# Design review of a nanobody against a DUF721 domain-containing protein

The target was a DUF721 domain-containing protein from the FCB group of bacteria, and the sequence used may represent a single domain of it.

Target sequence: MTEDPNVTRLKKSTTLGDALRELVRNLGMEGKLEEQQAVERWPRVVGERVAAHARAVFFDGGKLFVECDSATWSQELHYMKPDILNRLDRSFGRPLVRDIIFTNTRR

Starting nanobody (VHH): QLQLVESGGGLVQAGGSMRLSCAASRNSFFMYQGWHRQAPGKQRELVAKIAATKIDYADSVKGRFTISRDNTKNTVYLQMNSLKVEDTAVYYCAAKELGSPDLYWGQGTQVTVSS

A model of the two together, with the target as the first chain:
């Protein structure tokens, strides 16, 4: 059982993943990957109901850009910005997202 | 529908402490969460609120009561210290979800402060 080739391949796959992660860090790309993760993390932080009406679309320069279905959503989310930033900080364990820019889109 | 359930009320001696909890039936992002109370024969009054990013207290409870929330448990708390007979009331929680026009109320929990 412990000699299963599948188990050995899993160890090699995990080792390859570690080497790739080290390479990304050495090339100075680690921060960029975390910035891209900010867009992905948005629905988990604000929940499905909010995410359905306010979609994170872009992250650059510490700013998360969020497109909202209506002026009502963008206005209320703007008032909630400090709370949302605190939730994002706790999710990342550091202040990766420094600001959120809310805009309206036609829906 | 969103449901709010208060708990933690009961009988306590003056000078004592008590913590109320308000559990929401779903994980949500709230624009308003607050505690109100109603003594017999009186109008319901605000006790403490979290509105957007701002916390406010009624003057009669400031320095004695603290509102807080735990988003991982969908629960808002009211920590009540240095309780007075005048604090005797039914305590209600209220909440408004972000983007919704509806204000929801719990059933209430009785707090009785004896001298």
């Amino acid at each position: 059982m412990t000699e299963d080739p599948n188990v050995t391949r899993l160890k090699k796959s995990t080792t390859l993943g570690d080497a790739l992660r080290e390479l990304v860090r050495n090339l100075g790309m680690e921060g960029k990957l975390e910035e891209q993760q900010a867009v992905e993390r948005w629905p988990r932080v604000v929940g499905e109901r909010v995410a359905a009406h306010a979609r994170a679309v872009f992250f650059d320069g510490g700013k998360l850009f969020v497109e909202c279905d209506s002026a009502t959503w963008s206005q209320e989310l703007h008032y909630m910005k400090p709370d949302i930033l605190n939730r994002l900080d706790r999710s990342f364990g550091r202040p990766l997202v420094r600001d959120i820019i809310f805009t309206n889109t036609r829906r | 529908q969103l449901q709010l359930v208060e708990s933690g009320g009961g009988l306590v001696q003056a000078g004592g402490s008590m913590r109320l909890s308000c559990a929401a039936s779903r994980n949500s992002f709230f624009m308003y969460q607050g505690w109100h109370r109603q003594a017999p024969g009186k109008q319901r009054e605000l006790v403490a609120k979290i509105a957007a990013t701002k916390i406010d207290y009624a003057d009669s409870v400031k320095g004695r009561f603290t509102i807080s929330r735990d988003n991982t448990k969908n629960t808002v708390y009211l920590q009540m210290n240095s309780l007075k007979v005048e604090d005797t009331a039914v305590y209600y929680c209220a909440a408004k979800e972000l983007g919704s026009p509806d204000l929801y109320w719990g059933q209430g929990t009785q707090v009785t402060v004896s001298s």

The site lay on the target's helices, where Val46, Val50, Trp73, Leu77, Tyr79, Met80, Pro82 and Ile84 sat among the charged Arg49, Glu76, Asp83, Arg87 and Arg90. Residues are numbered sequentially along each chain, not by an antibody scheme. All structures and effects on binding described here were predicted by a model, and none was measured in a laboratory. Each variant was made by mutating the working design, meaning the best nanobody up to that point.

Variant 1. Tyrosine went in place of Phe30, a CDR1 residue that only grazed the target's Met80. Predicted binding was essentially unchanged, and the starting design was kept. Tyrosine made the same marginal contact, suggesting that its hydroxyl added little. Elsewhere, the binder's Phe29 lost its packing against target Met80, and Leu98 its packing against target Val50.

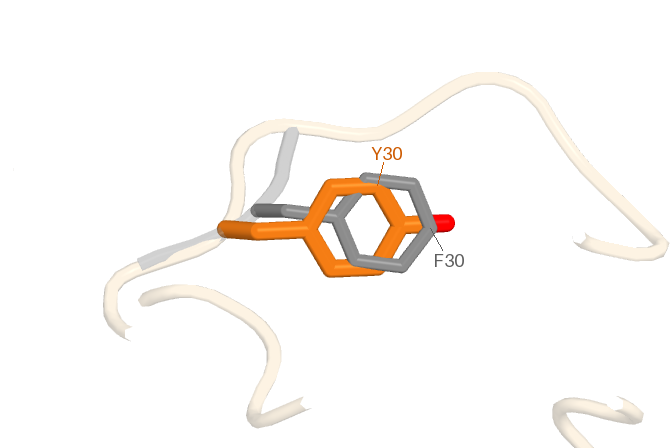
Tyrosine (orange) in place of Phe30 (gray), with no target residue, otherwise blue in close-ups, near enough to be drawn. Each close-up shows one of several predicted models, with close polar atoms joined by dashes; the description keeps to bonds found in a majority of the models.

Variant 2. Leucine was put in place of Phe29 in CDR1, whose ring lay against the target's Val46, Met80, Ile84 and Arg87. Predicted binding improved, and this became the working design. Leucine kept those contacts except for Met80. The binder's Ser28 gained a backbone hydrogen bond to target Arg87, while its Lys96 lost a salt bridge to target Glu76. The smaller hydrophobic side chain may have let the loop settle more comfortably against the helices.

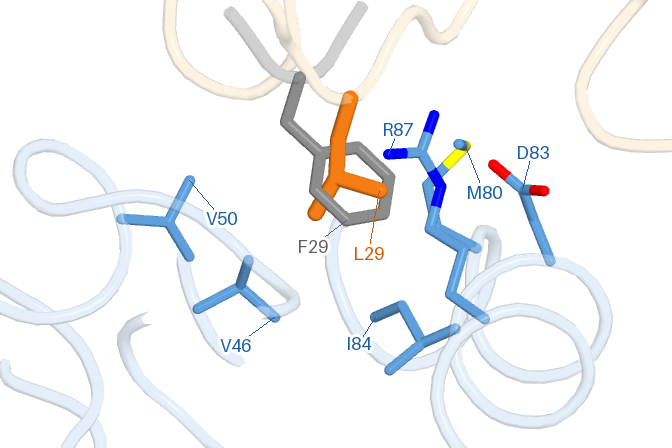
Leucine in place of Phe29, with target Val46, Met80, Ile84 and Arg87.

Variant 3. This variant had glutamate in place of Leu98 in CDR3. The leucine rested on the target's Val50, Trp73, Glu76, Leu77 and Met80 and made a backbone hydrogen bond to its Arg49. By the model, the variant was far less likely to bind, and it was dropped. It could not be placed reliably on the target, probably because a carboxylate is costly to bury among nonpolar side chains and beside another acid.

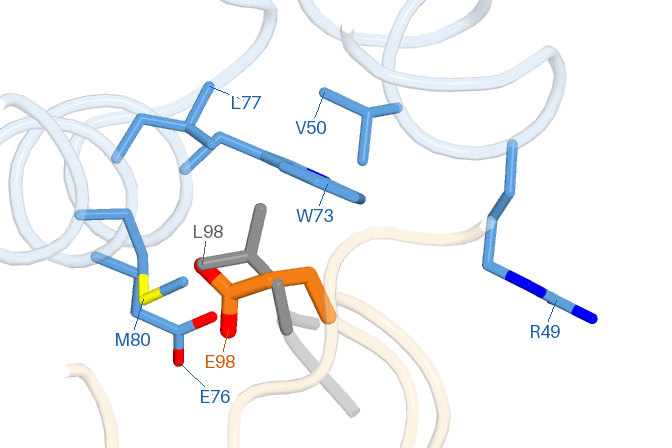
Glutamate in place of Leu98, with target Val50, Trp73, Glu76 and Leu77.

Variant 4. Leucine in place of Met31 in CDR1 was combined with glycine in place of Thr53 in CDR2. The methionine had contacted target Glu76, Tyr79 and Met80, and the threonine target Pro82 and Asp83. Predicted binding was much weaker, and neither mutation was kept. No dependable binding arrangement emerged. Branched leucine may have fitted poorly where flexible methionine had lain, and glycine removed a packing side chain, but the effects could not be separated.

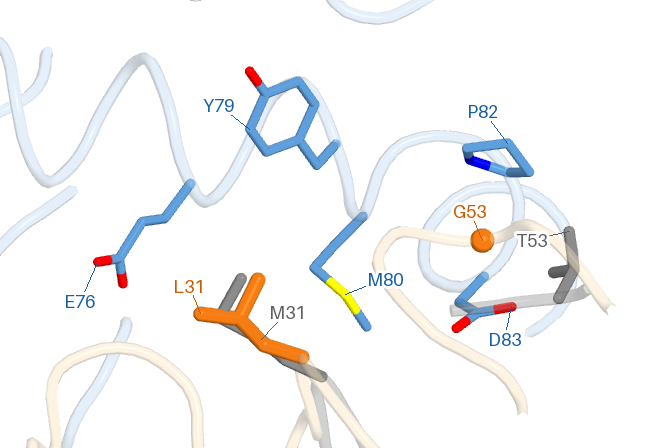
Leucine in place of Met31 and glycine in place of Thr53, with target Glu76, Tyr79, Met80, Pro82 and Asp83.

Variant 5. Aspartate was tried in place of Phe30, the CDR1 residue at the fringe of target Met80. Predicted binding was reduced, so phenylalanine stayed. The aspartate only brushed target Met80 and Arg87. The binder's Asn27 gained a hydrogen bond to the backbone of target Arg44 and its Leu29 reached target Met80, but its framework Arg69 came close to target Arg87. Repulsion between these arginines, or a loop less well supported without an aromatic ring, may have outweighed the gains.

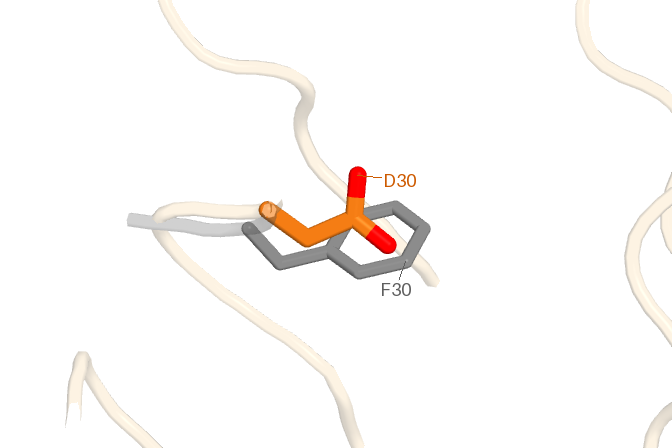
Aspartate in place of Phe30, with no target residue near enough to be drawn.

Variant 6. The mutations were tryptophan in place of Ser28 in CDR1 and aspartate in place of Glu97 in CDR3. The serine had a backbone hydrogen bond to target Arg87, and the glutamate scarcely reached target Arg49. The modelled interface deteriorated, and the pair was set aside. Tryptophan kept the backbone bond, and aspartate packed against Arg49 and formed a salt bridge with it. The binder's Arg69 again approached target Arg87, a possible cost that could not be assigned to either mutation.

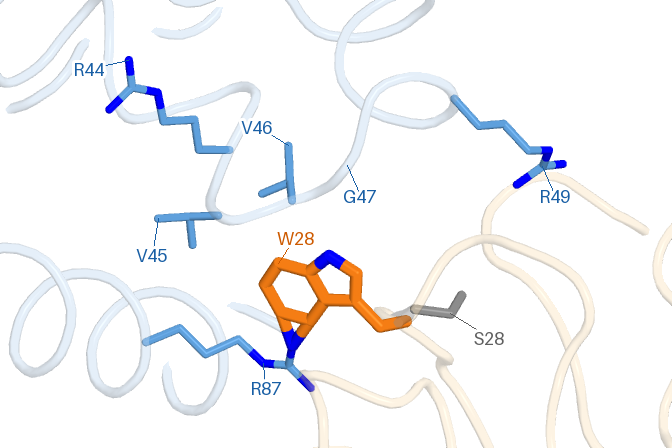
Tryptophan in place of Ser28, with target Arg44, Val46, Arg49 and Arg87.

Variant 7. Leucine in place of Thr53 in CDR2 came with arginine in place of Lys96 in CDR3. The threonine sat against target Pro82 and Asp83, while the lysine had no persistent partner. Predicted binding was stronger, and both mutations joined Leu29 in the working design. Leu53 kept the threonine's contacts and added target Met80, and Arg96 formed a salt bridge with target Glu76. The larger nonpolar surface, the longer reach of arginine, or both could have been responsible.

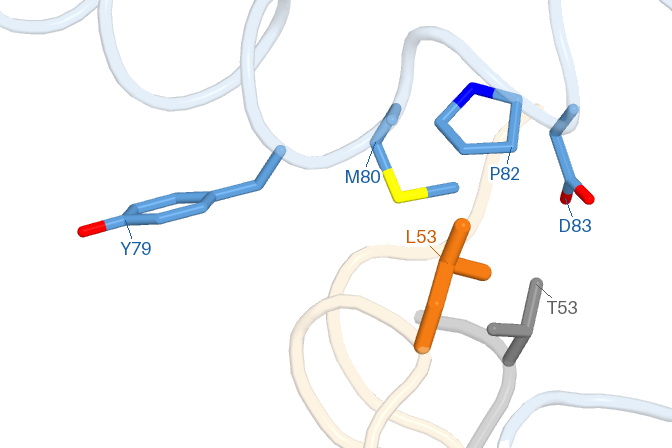
Leucine in place of Thr53, with target Tyr79, Met80, Pro82 and Asp83.

Variant 8. CDR3 received methionine in place of Glu97 and aspartate in place of Ser100, where both original residues lightly touched target Arg49. Predicted binding was sharply reduced, and the working design stood. The new residues touched Arg49 just as lightly, so the contacts did not explain the loss.

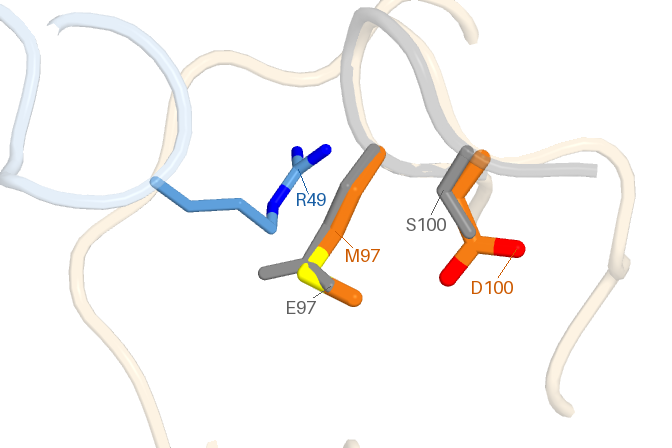
Methionine in place of Glu97 and aspartate in place of Ser100, with target Arg49.

Variant 9. Glutamine went in place of Leu29 in CDR1, and tyrosine in place of Leu53 in CDR2. Leu29 had lain against target Val46, Ile84 and Arg87, and Leu53 against target Met80, Pro82 and Asp83. The model rated this variant far less likely to bind, and it was discarded. Its position on the target was uncertain. A polar amide on a hydrophobic patch and a bulky ring where leucine had fitted were both plausible causes.

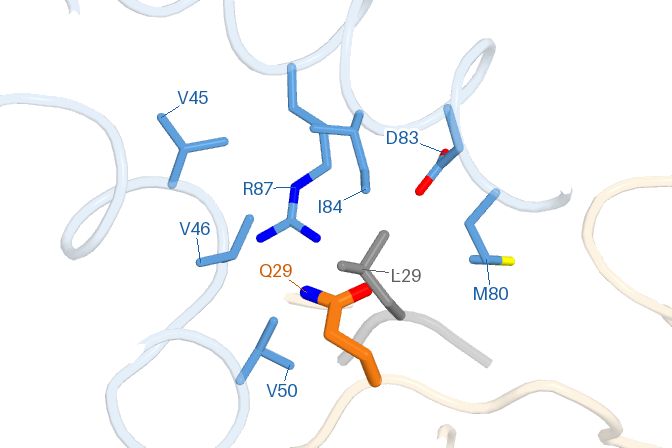
Glutamine in place of Leu29, with target Val46, Val50, Ile84 and Arg87.

Variant 10. CDR2 carried glycine in place of Leu53 and threonine in place of Asp56. The leucine covered target Met80, Pro82 and Asp83, whereas the aspartate made no lasting contact. The modelled interface deteriorated severely, and neither mutation went forward. Neither new residue engaged the target consistently. Lost leucine packing was the simplest explanation, although an effect of Thr56 could not be excluded.

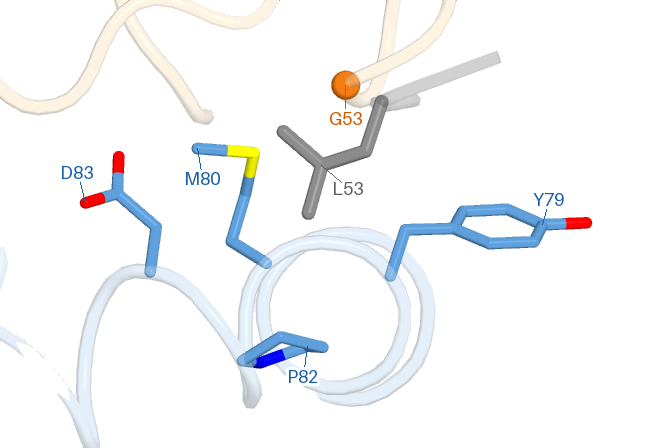
Glycine in place of Leu53, with target Tyr79, Met80, Pro82 and Asp83.

Variant 11. Phenylalanine in place of Arg96 was paired with arginine in place of Glu97. In CDR3, Arg96 had formed the salt bridge to target Glu76, and Glu97 had skimmed target Arg49. Predicted binding was far weaker, and the earlier residues were retained. The model found no convincing placement. Together the mutations removed a favorable charge pair and put a positive charge near Arg49, which probably spoiled the loop's electrostatic match.

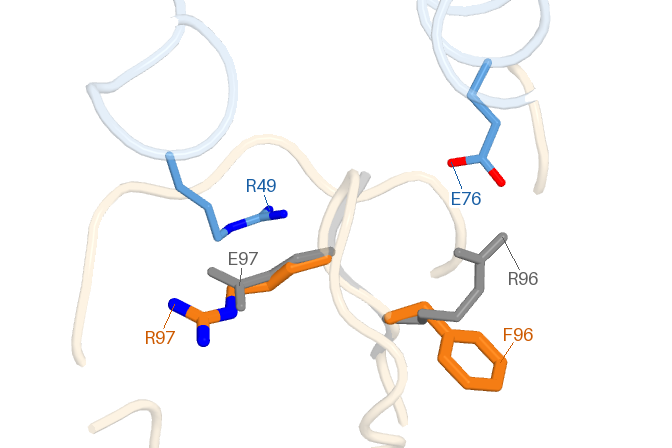
Phenylalanine in place of Arg96 and arginine in place of Glu97, laid onto the working design's pose, with target Arg49 and Glu76.

Variant 12. This variant had aspartate in place of Ser28 in CDR1 and threonine in place of Leu98 in CDR3. The old residues made backbone hydrogen bonds to target Arg87 and Arg49, respectively, and the leucine also pressed against target Trp73, Glu76, Leu77 and Met80. Predicted binding was greatly reduced, and the variant was dropped. There was no reliable complex to inspect. Threonine's hydroxyl may have suited the nonpolar patch poorly, but the aspartate could also have contributed.

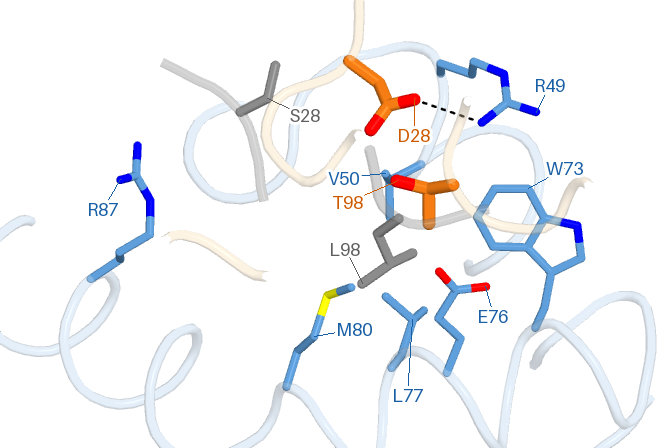
Threonine in place of Leu98 and aspartate in place of Ser28, with target Arg49, Trp73, Leu77 and Arg87.

Variant 13. Tyrosine was put in place of Lys54, a CDR2 residue that leaned on the target's Met1. The modelled interface became much worse, so lysine stayed. Tyrosine found no stable partner, and the neighboring Leu53 lost its packing against target Asp83, although the binder's Asn71 gained a hydrogen bond to target Arg87. The ring may have disturbed how CDR2 sat on the target.

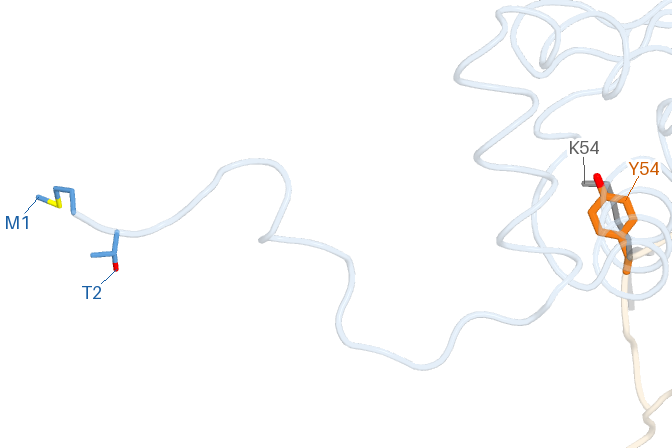
Tyrosine in place of Lys54, with target Met1 and Thr2.

Variant 14. Lysine went in place of Leu53, the CDR2 contact with target Met80, Pro82 and Asp83. By the model, binding became far less likely, and leucine was retained. Lysine lay against target Tyr79 and Pro82, giving up Met80 and forming no salt bridge with Asp83. This single mutation suggested that the position favored nonpolar packing despite the nearby acid.

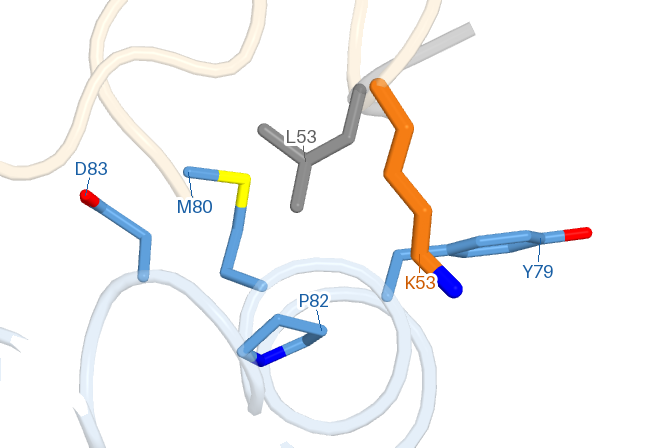
Lysine in place of Leu53, with target Tyr79, Met80, Pro82 and Asp83.

Variant 15. CDR3 took leucine in place of Glu97 and isoleucine in place of Leu98. Glu97 had been at the edge of target Arg49, while Leu98 had a backbone bond to that arginine and contacted target Trp73, Glu76, Leu77 and Met80. Predicted binding was about the same, and the working design was unaltered. Leu97 packed against Arg49, and Ile98 kept the earlier contacts except for Trp73. Isoleucine seemed an adequate hydrophobic substitute, though the mutations might have offset each other.

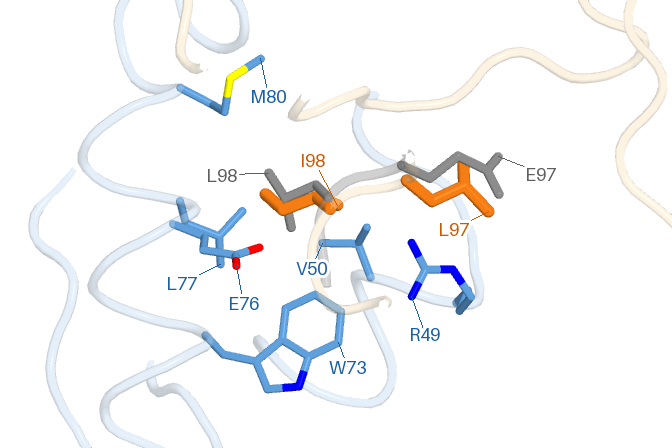
Isoleucine in place of Leu98 and leucine in place of Glu97, with target Arg49, Trp73, Glu76, Leu77 and Met80.

Variant 16. Phenylalanine in place of Ile55 in CDR2 accompanied methionine in place of Leu98 in CDR3. The isoleucine just reached target Thr2, and the leucine held its backbone bond to target Arg49 and its patch around target Trp73 and Leu77. Predicted binding was weaker, and neither mutation was adopted. Phe55 had no sustained contact, and Met98 preserved the packing but lost the backbone bond. The longer side chain may have displaced the loop, though its effect was not isolated.

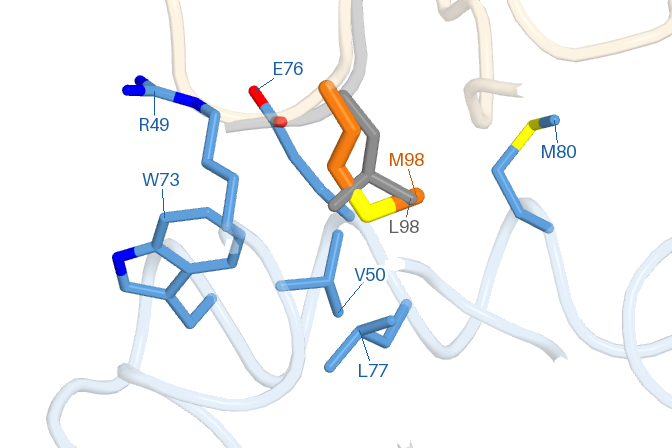
Methionine in place of Leu98, with target Arg49, Trp73, Glu76, Leu77 and Met80.

Variant 17. Valine was tried in place of Leu98, which in CDR3 touched target Trp73, Glu76, Leu77 and Met80 and had the backbone bond to target Arg49. The modelled interface improved, and the mutation was carried forward. Valine kept the backbone bond and confined its packing to Trp73 and Leu77, while the binder's Glu97 now packed against Arg49. A shorter nonpolar side chain probably let the loop seat more closely.

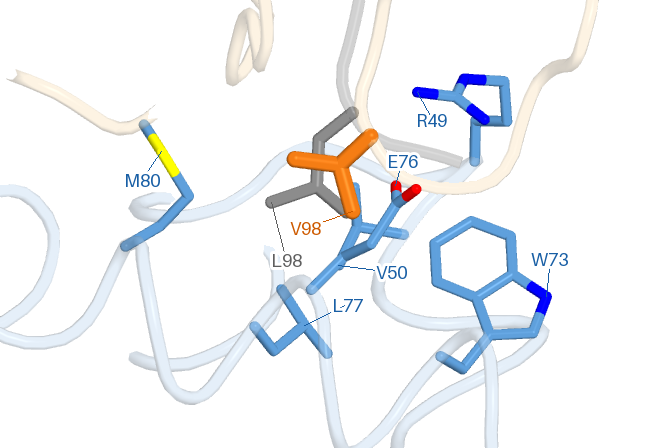
Valine in place of Leu98, with target Arg49, Val50, Trp73 and Leu77.

The best design overall was variant 17, which differed from the start by Leu29, Leu53, Arg96 and Val98. Its predicted binding was far stronger than that of the starting nanobody, and its interface was modelled with confidence.

Final sequence: QLQLVESGGGLVQAGGSMRLSCAASRNSLFMYQGWHRQAPGKQRELVAKIAALKIDYADSVKGRFTISRDNTKNTVYLQMNSLKVEDTAVYYCAAREVGSPDLYWGQGTQVTVSS

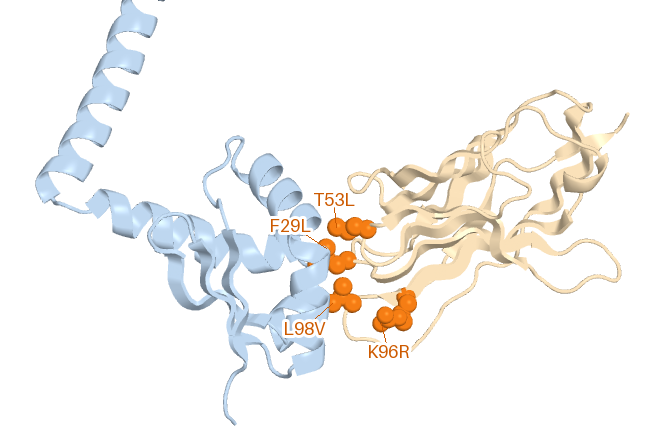
The whole final complex, with the target in pale blue, the binder in pale orange and the side chains that differ from the start as orange spheres.

The predictions favored modestly sized hydrophobic side chains in all three binder loops. In CDR1, leucine did better than phenylalanine at position 29, ending up against target Val46, Val50, Ile84 and Arg87, while Met31 covered target Glu76, Tyr79 and Met80. In CDR2, Leu53 lay on target Met80, Pro82 and Asp83. In CDR3, position 98 suited a branched nonpolar residue, preferably valine, against target Trp73 and Leu77.

Around this packing, the favored design matched the target's charges, pairing binder Arg96 with target Glu76, binder Glu97 with target Arg49, and framework Arg69 with target Asp83. Backbone hydrogen bonds linked binder Ser28, Val98 and Gly99 to target Arg87, Arg49 and Glu76, respectively, and binder Asn27 and Asn71 added hydrogen bonds to target Arg87 and Asp83. The binder's Arg26 remained near target Arg49, a possible repulsion that no variant tested.

The predictions argued against glutamate at binder position 98, lysine at 53, aspartate at 30 and tyrosine at 54. Glutamine at 29, glycine or tyrosine at 53, threonine or methionine at 98, and removal of the charge pairing at 96 and 97 also fared poorly, but were seen only in double mutants. Added contacts did not reliably improve predicted binding, which appeared to depend more on side chains of the appropriate size and polarity.